Q: The target is a DUF4325 domain-containing protein from Gemmatimonadota.

Target sequence: MSMHIDVGTVLRGTVCDLYSNLVTRPTGAAVRTAIEQQVSESPRPEVTTIDFSQVNLLDFSCADEIVAKLLLRYTSDDGQPGYLTFRGIHDGHIDPIETVLERHALALVSWHEGEAELFGHVEEVERAHWDVVCDHGPLTAEDVARMLHVAAPAARQQLDLLVRRRLLMIREDDCYAVPGTVRGTP

Starting minibinder sequence: SKNLIRYIVRVAAKRFKRRYRGKGNKEEMYKDVKKRIKKFLKENGIDPDLFTDEELEEIIKSA

Modelled complex:
């Protein structure tokens, strides 16, 4: 089960019908609180998509209040079950989002035109393991090890780290997949 | 392993390509991204010529 949250709709419901700018910390906090309330009222979605496509401006304070704090809620100990993905991040959003992710040592999965990408703080070896799954997945740890020419236990360690960071999902068939991958997609 | 480094470079190429989204001049993009990849490799203690120009272009294309 998945859930889609249009941040522009939440913002307009929080401020006014014509408002499309995520600026000022109080606005960001109000929008985040509304998102958190929607998630808490829904049957436990496996993947929740946060969509910025209708947001015009995004400042650093709102990126911190919305993006960083939502991610922390999922990745902390005893955190929210499930996974977040993002979409609709355009050029004007990138710098504030990357800055807050680096500040908090966080990362996220962003979807653009059917392709997934990592933003934020991820070590290069971690990124390579993620990218193999993104490009060729779903894959077992043994598949990833074969493709990267690394030992299978080392590949599993990297992939399990990515699952703990909520950047990959592990399926019942022991395959790793990027959150937001449509069932039946390779 | 060269395969591991290939995927590291591919991810870096995705980041370097972001600034060229929606632009039509692919020749400028390939030239700039290749330059950034070689700098990235050097900064990480990897031979900047580990991949041929043809290999780099294939990595960038697929990124």
């Amino acid at each position: 089960m998945s859930m889609h949250i249009d941040v522009g709709t939440v913002l307009r419901g929080t401020v006014c019908d014509l408002y499309s700018n995520l600026v000022t910390r109080p606005t960001g906090a109000a929008v985040r609180t509304a998102i958190e309330q929607q998630v808490s009222e829904s049957p436990r979605p496996e993947v929740t998509t946060i969509d910025f496509s209708q947001v015009n401006l995004l400042d650093f304070s709102c990126a911190d209040e919305i993006v960083a704090k939502l991610l922390l809620r999922y990745t902390s100990d005893d955190g929210q079950p499930g996974y977040l993905t993002f979409r609709g991040i355009h050029d004007g959003h990138i710098d504030p989002i990357e800055t807050v992710l680096e500040r908090h040592a966080l990362a996220l999965v962003s979807w653009h035109e059917g392709e997934a990408e990592l933003f934020g703080h991820v070590e290069e070896v971690e990124r390579a393991h993620w990218d193999v799954v993104c490009d060729h997945g779903p894959l077992t740890a043994e598949d990833v090890a074969r493709m990267l020419h690394v030992a299978a236990p080392a590949a599993r360690q990297q992939l399990d780290l990515l699952v703990r960071r909520r950047l990959l999902m592990i399926r019942e068939d022991d395959c790793y997949a990027v959150p937001g991958t449509v069932r039946g997609t390779p | 392993s060269k395969n591991l480094i290939r995927y590291i470079v591919r991810v870096a190429a995705k980041r370097f390509k972001r600034r060229y989204r929606g632009k039509g001049n692919k020749e400028e993009m390939y030239k700039d991204v290749k330059k950034r990849i070689k700098k990235f490799l050097k900064e990480n203690g990897i031979d900047p010529d580990l991949f041929t120009d043809e290999e780099l272009e294939e990595i960038i294309k697929s990124a």

A: Every structure and outcome here reflects a computed view of the interface, not a laboratory measurement.

Q: What does R18I do to the starting design?

A: It ranks worse, so the start remains the running best. Arg18, in the binder's first helix, forms salt bridges with the target's Glu98 and Glu117, hydrogen-bonds to the Leu118 backbone and rests against Phe119. With isoleucine, the binder has no reliable placement, probably because a short, nonpolar side chain cannot supply those polar links.

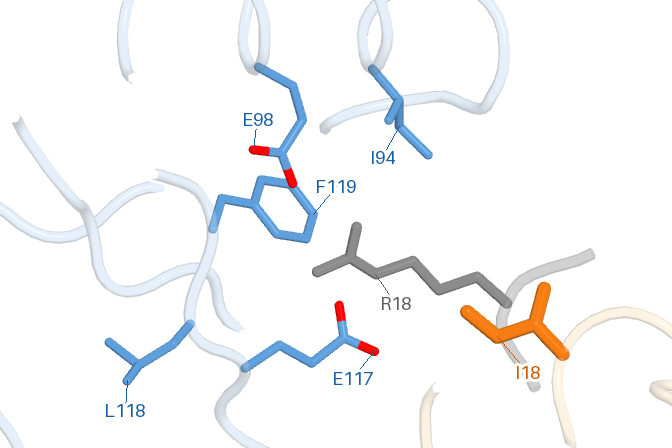
R18I is shown with the old side chain in gray, the new one in orange, and target residues Ile94, Glu98, Glu117, Leu118 and Phe119 in blue. Each close-up shows one of several predicted models, with close polar atoms joined by dashes; the text follows the consensus of the predictions, so the two can differ.

Q: How does E28Q/E57L fare?

A: The pair comes out ahead in the prediction and becomes the running best. These positions, in the binder's second and third helices, make no lasting target contact before or after. Elsewhere, binder Arg15 now leans on target Arg127, but that offers little explanation, and neither change can be credited alone.

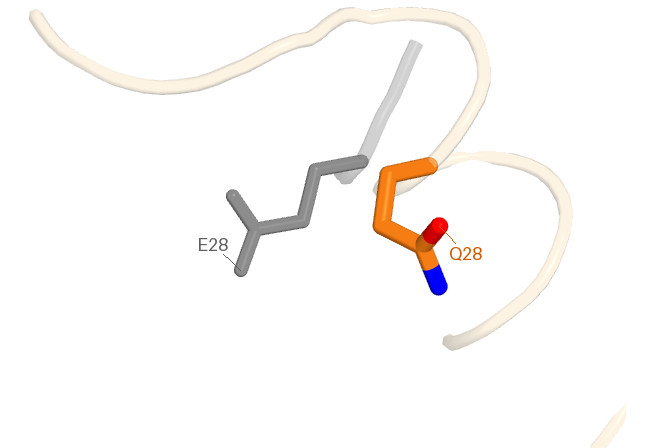
E28Q is shown with no target residue near enough to draw.

Q: And R10A?

A: This is expected to be a much weaker binder and is dropped. Arg10, on the first helix, pairs with the target's Asp131 and Asp135. Alanine has neither the charge nor the reach for this acidic patch, which may be why the modelled complex becomes uncertain.

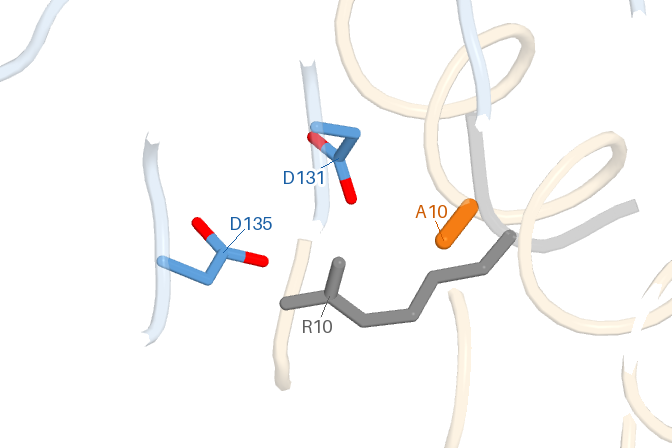
R10A appears beside target Asp131 and Asp135.

Q: What happens with I8K?

A: It ranks far worse, so Ile8 stays. This first-helix residue lies against target Glu124, while the lysine variant finds no dependable docking position. Lysine might seem a natural partner for glutamate, but the spot appears to need compact, nonpolar packing.

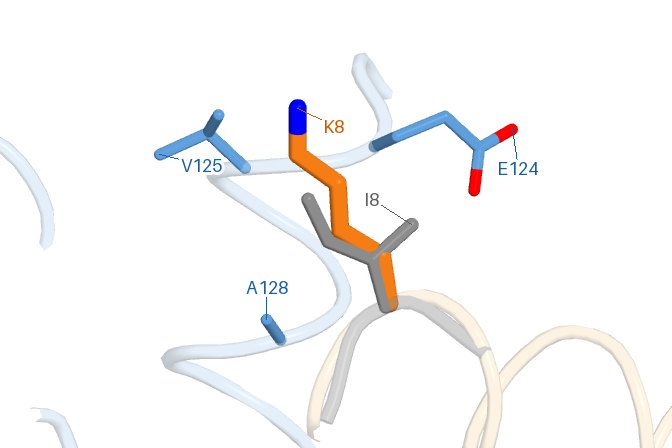
The I8K variant is laid onto the earlier design's pose, near target Glu124, Val125 and Ala128.

Q: What about Y7E?

A: It gives a better predicted binder and is carried forward. Tyr7, in the first helix, touches the target's Ala128, Val132 and Leu148. Glutamate keeps that packing and adds Asp131, despite bringing its negative charge near both Asp131 and Asp135. Binder Lys14 gains a salt bridge to Asp135, while binder Arg10 loses its packing there. The binder's neighboring positive charges may offset the repulsion.

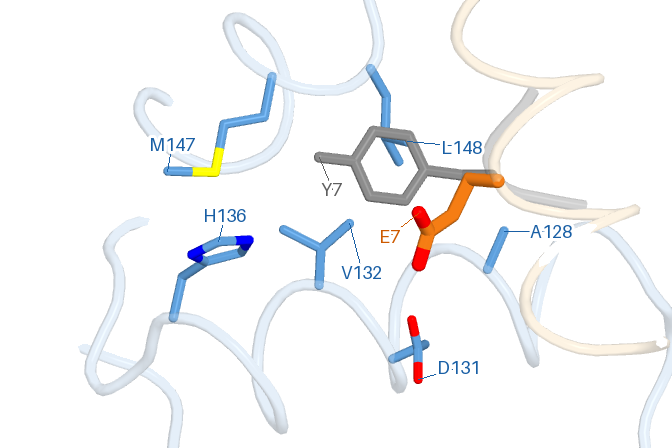
Y7E is shown among target Ala128, Asp131, Val132, His136, Met147 and Leu148.

Q: What does the reversal Q28E do?

A: It is predicted to be harmless but no improvement, so the running best keeps Gln28. Neither residue engages the target from the second helix, though binder Arg18 loses contact with target Ile94. This hints that E57L mattered more in the earlier pair, although the background now differs.

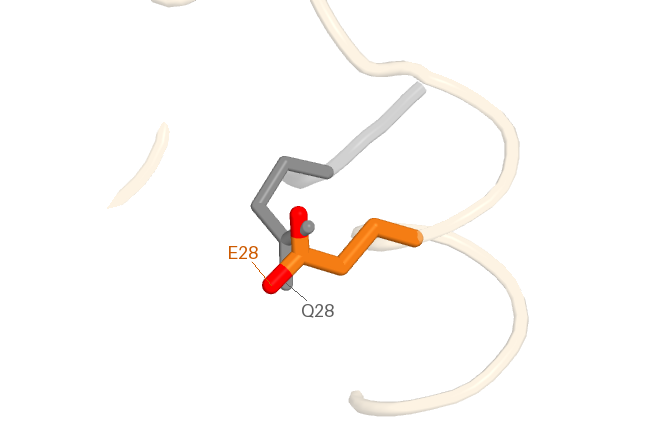
Q28E is shown without target residues, none being close enough.

Q: How does R36K compare?

A: It ranks better and joins the running best. This second-helix position stays positively charged and has no consistent target contact with either side chain. The contacts do not explain the gain.

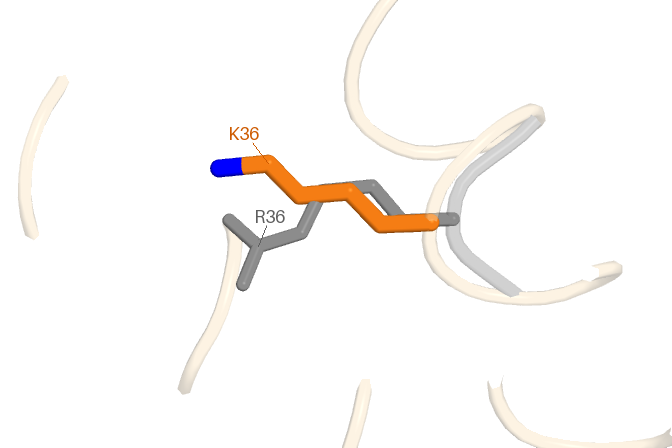
R36K is pictured with no target residue in drawing range.

Q: What comes of E7M?

A: It comes out behind in the prediction, and Glu7 is retained. Methionine touches only target Leu148, giving up Ala128, Asp131 and Val132. The binder's tip also loosens: Ser1 loses its hydrogen bond to the Leu148 backbone and its contact with target His149, and binder Asn3 no longer rests on Leu148. Being more hydrophobic seems insufficient at this first-helix site.

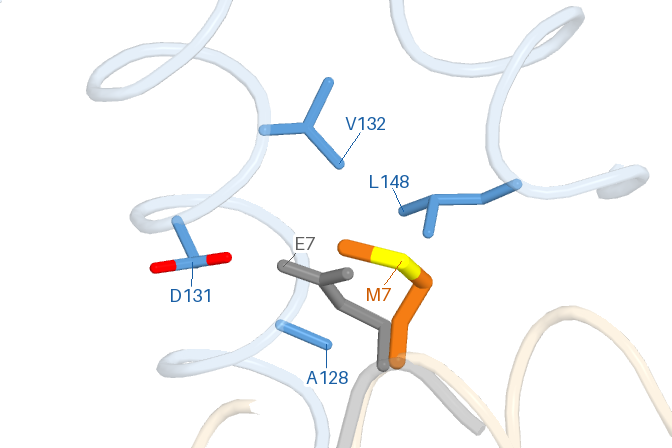
E7M appears with target Ala128, Asp131, Val132 and Leu148.

Q: And F40D?

A: The design ranks about the same, leaving the running best unchanged. Phe40, on the second helix, sits against target Glu124. Aspartate replaces that packing with a nearby like charge, and binder Glu7 loses its packing against target Asp131. Tolerance of such a different side chain suggests that Phe40's contact is peripheral.

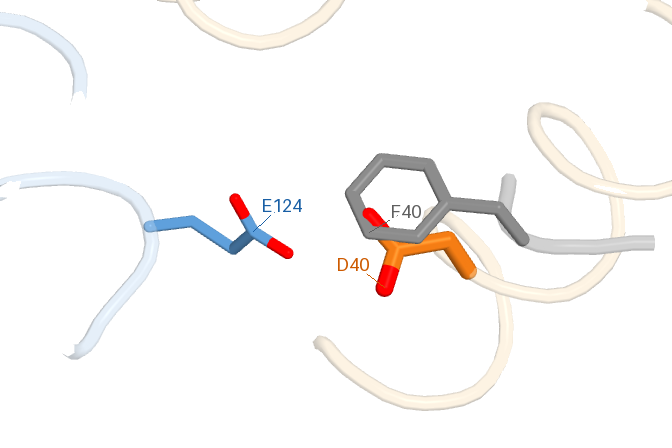
F40D is shown next to target Glu124.

Q: Where does the L4K step lead?

A: To a much poorer predicted binder, which is set aside. Leu4, early in the first helix, nestles against target Leu148. With lysine, no trustworthy arrangement of the complex emerges, plausibly because burying a charge in a hydrophobic contact is costly.

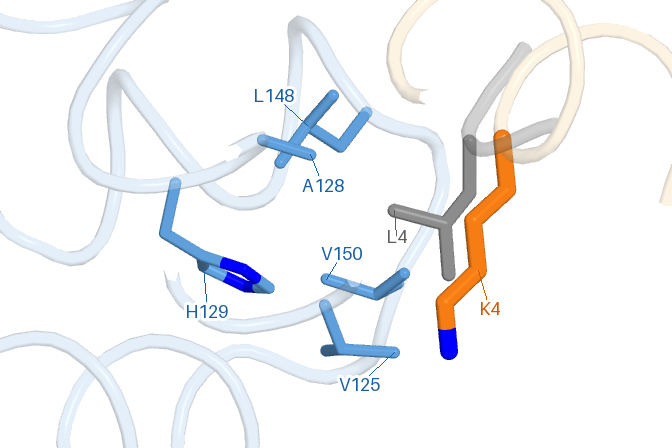
The L4K variant is overlaid on the earlier design's pose, with target Val125, Ala128, His129, Leu148 and Val150.

Q: What is the result of R18K?

A: It is predicted to be very harmful, so Arg18 stays. Lysine keeps the salt bridge to target Glu117 but loses the one to Glu98, the hydrogen bond to the Leu118 backbone, and the packing against Ile94 and Phe119. Binder Ile8 gains contact with target Val125, but binder Ser1 and Asn3 lose their hydrogen bonds to the target backbone. Positive charge alone apparently cannot replace arginine's broad guanidinium group, which can bond in several directions.

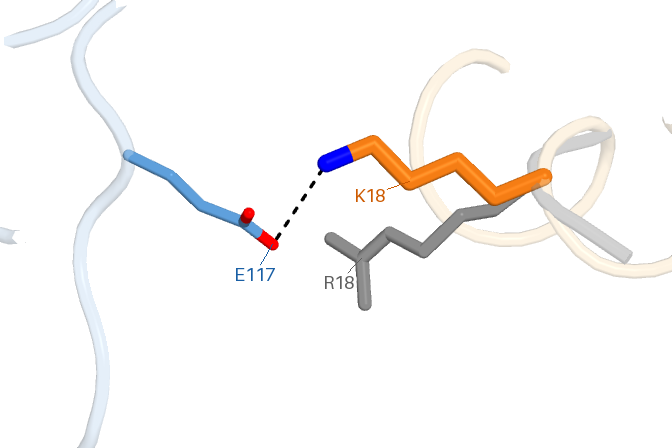
R18K is shown near target Glu117, with the old binder laid onto the new pose.

Q: How about L41M?

A: This variant is expected to be a stronger binder and becomes the running best. Neither leucine nor methionine holds a target contact from this second-helix position. Binder Ser1 gains a hydrogen bond to the backbone of target His149, so the effect may be indirect, perhaps through how the binder's helices settle together.

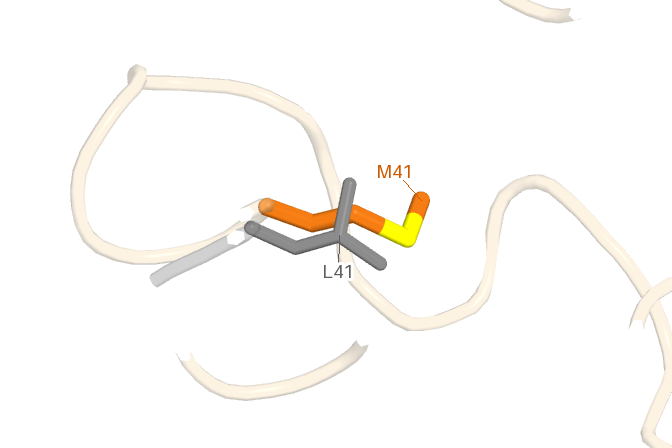
L41M is shown with no target residue close enough to include.

Q: What does S1T/R21D do?

A: Together they rank worse, and neither is kept. At the binder's tip, threonine preserves the hydrogen bond to the target's Leu148 backbone but loses serine's bond and packing with His149. In the loop after the first helix, Arg21 touches target His112 and pairs with Glu117, whereas aspartate does neither. Binder Arg18 also gains packing against Glu117 while losing Glu98 and Phe119. Charge reversal near an acidic patch is a plausible cause, but this step cannot separate the two changes.

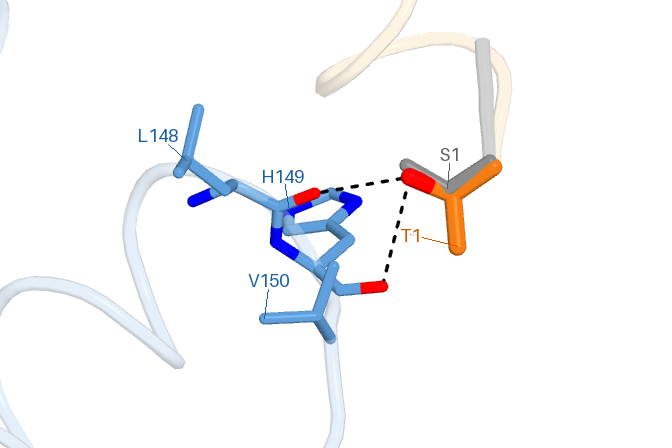
S1T appears beside target Leu148, His149 and Val150.

Q: And R18P?

A: It falls far behind in the prediction and is discarded. Arginine's network with target Ile94, Glu98, Glu117, Leu118 and Phe119 gives way to a complex that cannot be modelled with confidence. Proline cannot make those polar links and may also distort the first helix.

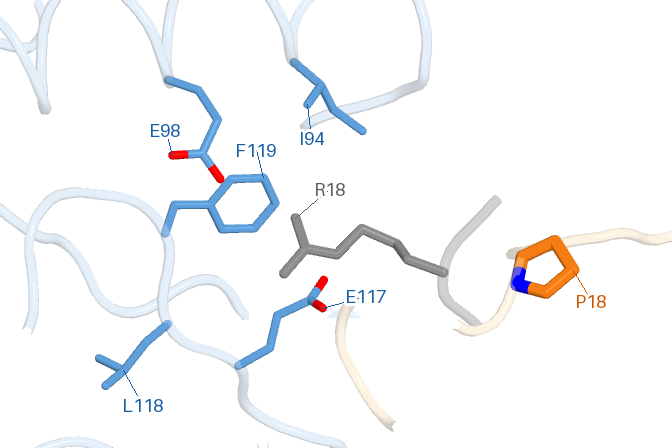
The R18P variant is placed on the earlier design's pose, with target Ile94, Glu98, Glu117, Leu118 and Phe119.

Q: How does R18K fare with Met41 in place?

A: It again ranks far worse and is not kept. Of arginine's contacts, lysine retains only the salt bridge to target Glu117. Binder Arg19 now pairs with Glu98 and Glu117, but this apparently fails to compensate. Binder Asn3 and Arg21 also lose their packing against target Leu148 and His112, respectively.

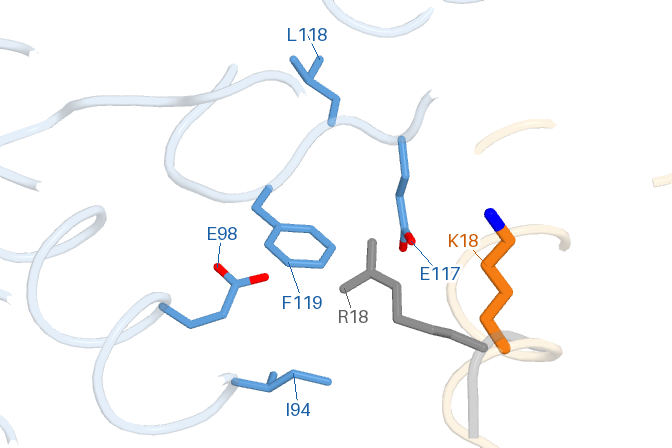
R18K is shown among target Ile94, Glu98, Glu117, Leu118 and Phe119.

Q: Which design is best overall?

A: The one carrying Y7E/E28Q/R36K/L41M/E57L. It ranks far better than the start, and its interface is predicted with confidence.

Its sequence is: SKNLIREIVRVAAKRFKRRYRGKGNKEQMYKDVKKKIKKFMKENGIDPDLFTDEELLEIIKSA

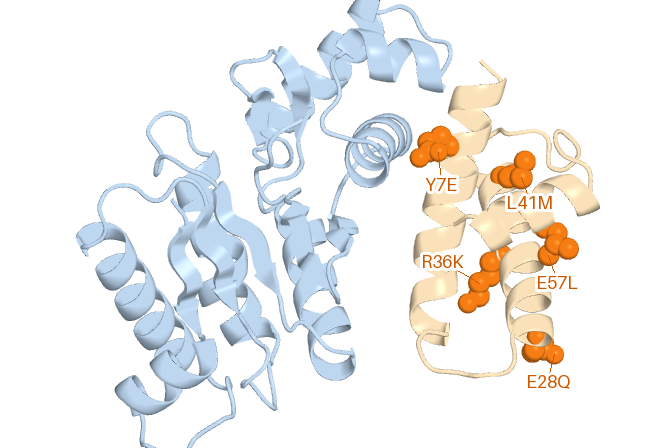
The whole final complex shows the target in pale blue and the binder in pale orange, with side chains that differ from the start as orange spheres.

Q: What does this target want from a binder?

A: The predictions favor a first helix that meets the target's acidic patches with positive side chains. Arg18 faces Glu98 and Glu117, and lysine, isoleucine and proline all fall short there. Arg10 faces Asp131 and Asp135, supported by Lys14.

They also favor nonpolar residues at binder positions 4 and 8, with Leu4 against target Leu148 and Val150, and Ile8 against Glu124 and Val125. At binder position 7, glutamate outranks tyrosine and methionine despite its acidic neighbors. Ser1 and Arg21, flanking the helix, look worth keeping, though they are only changed together.

Binder position 40 tolerates aspartate, and positions away from the target can help, as Lys36 and Met41 show. The predictions argue against putting lysine at positions 4 or 8, trimming Arg10 to alanine, or treating any other positive residue as equivalent to Arg18.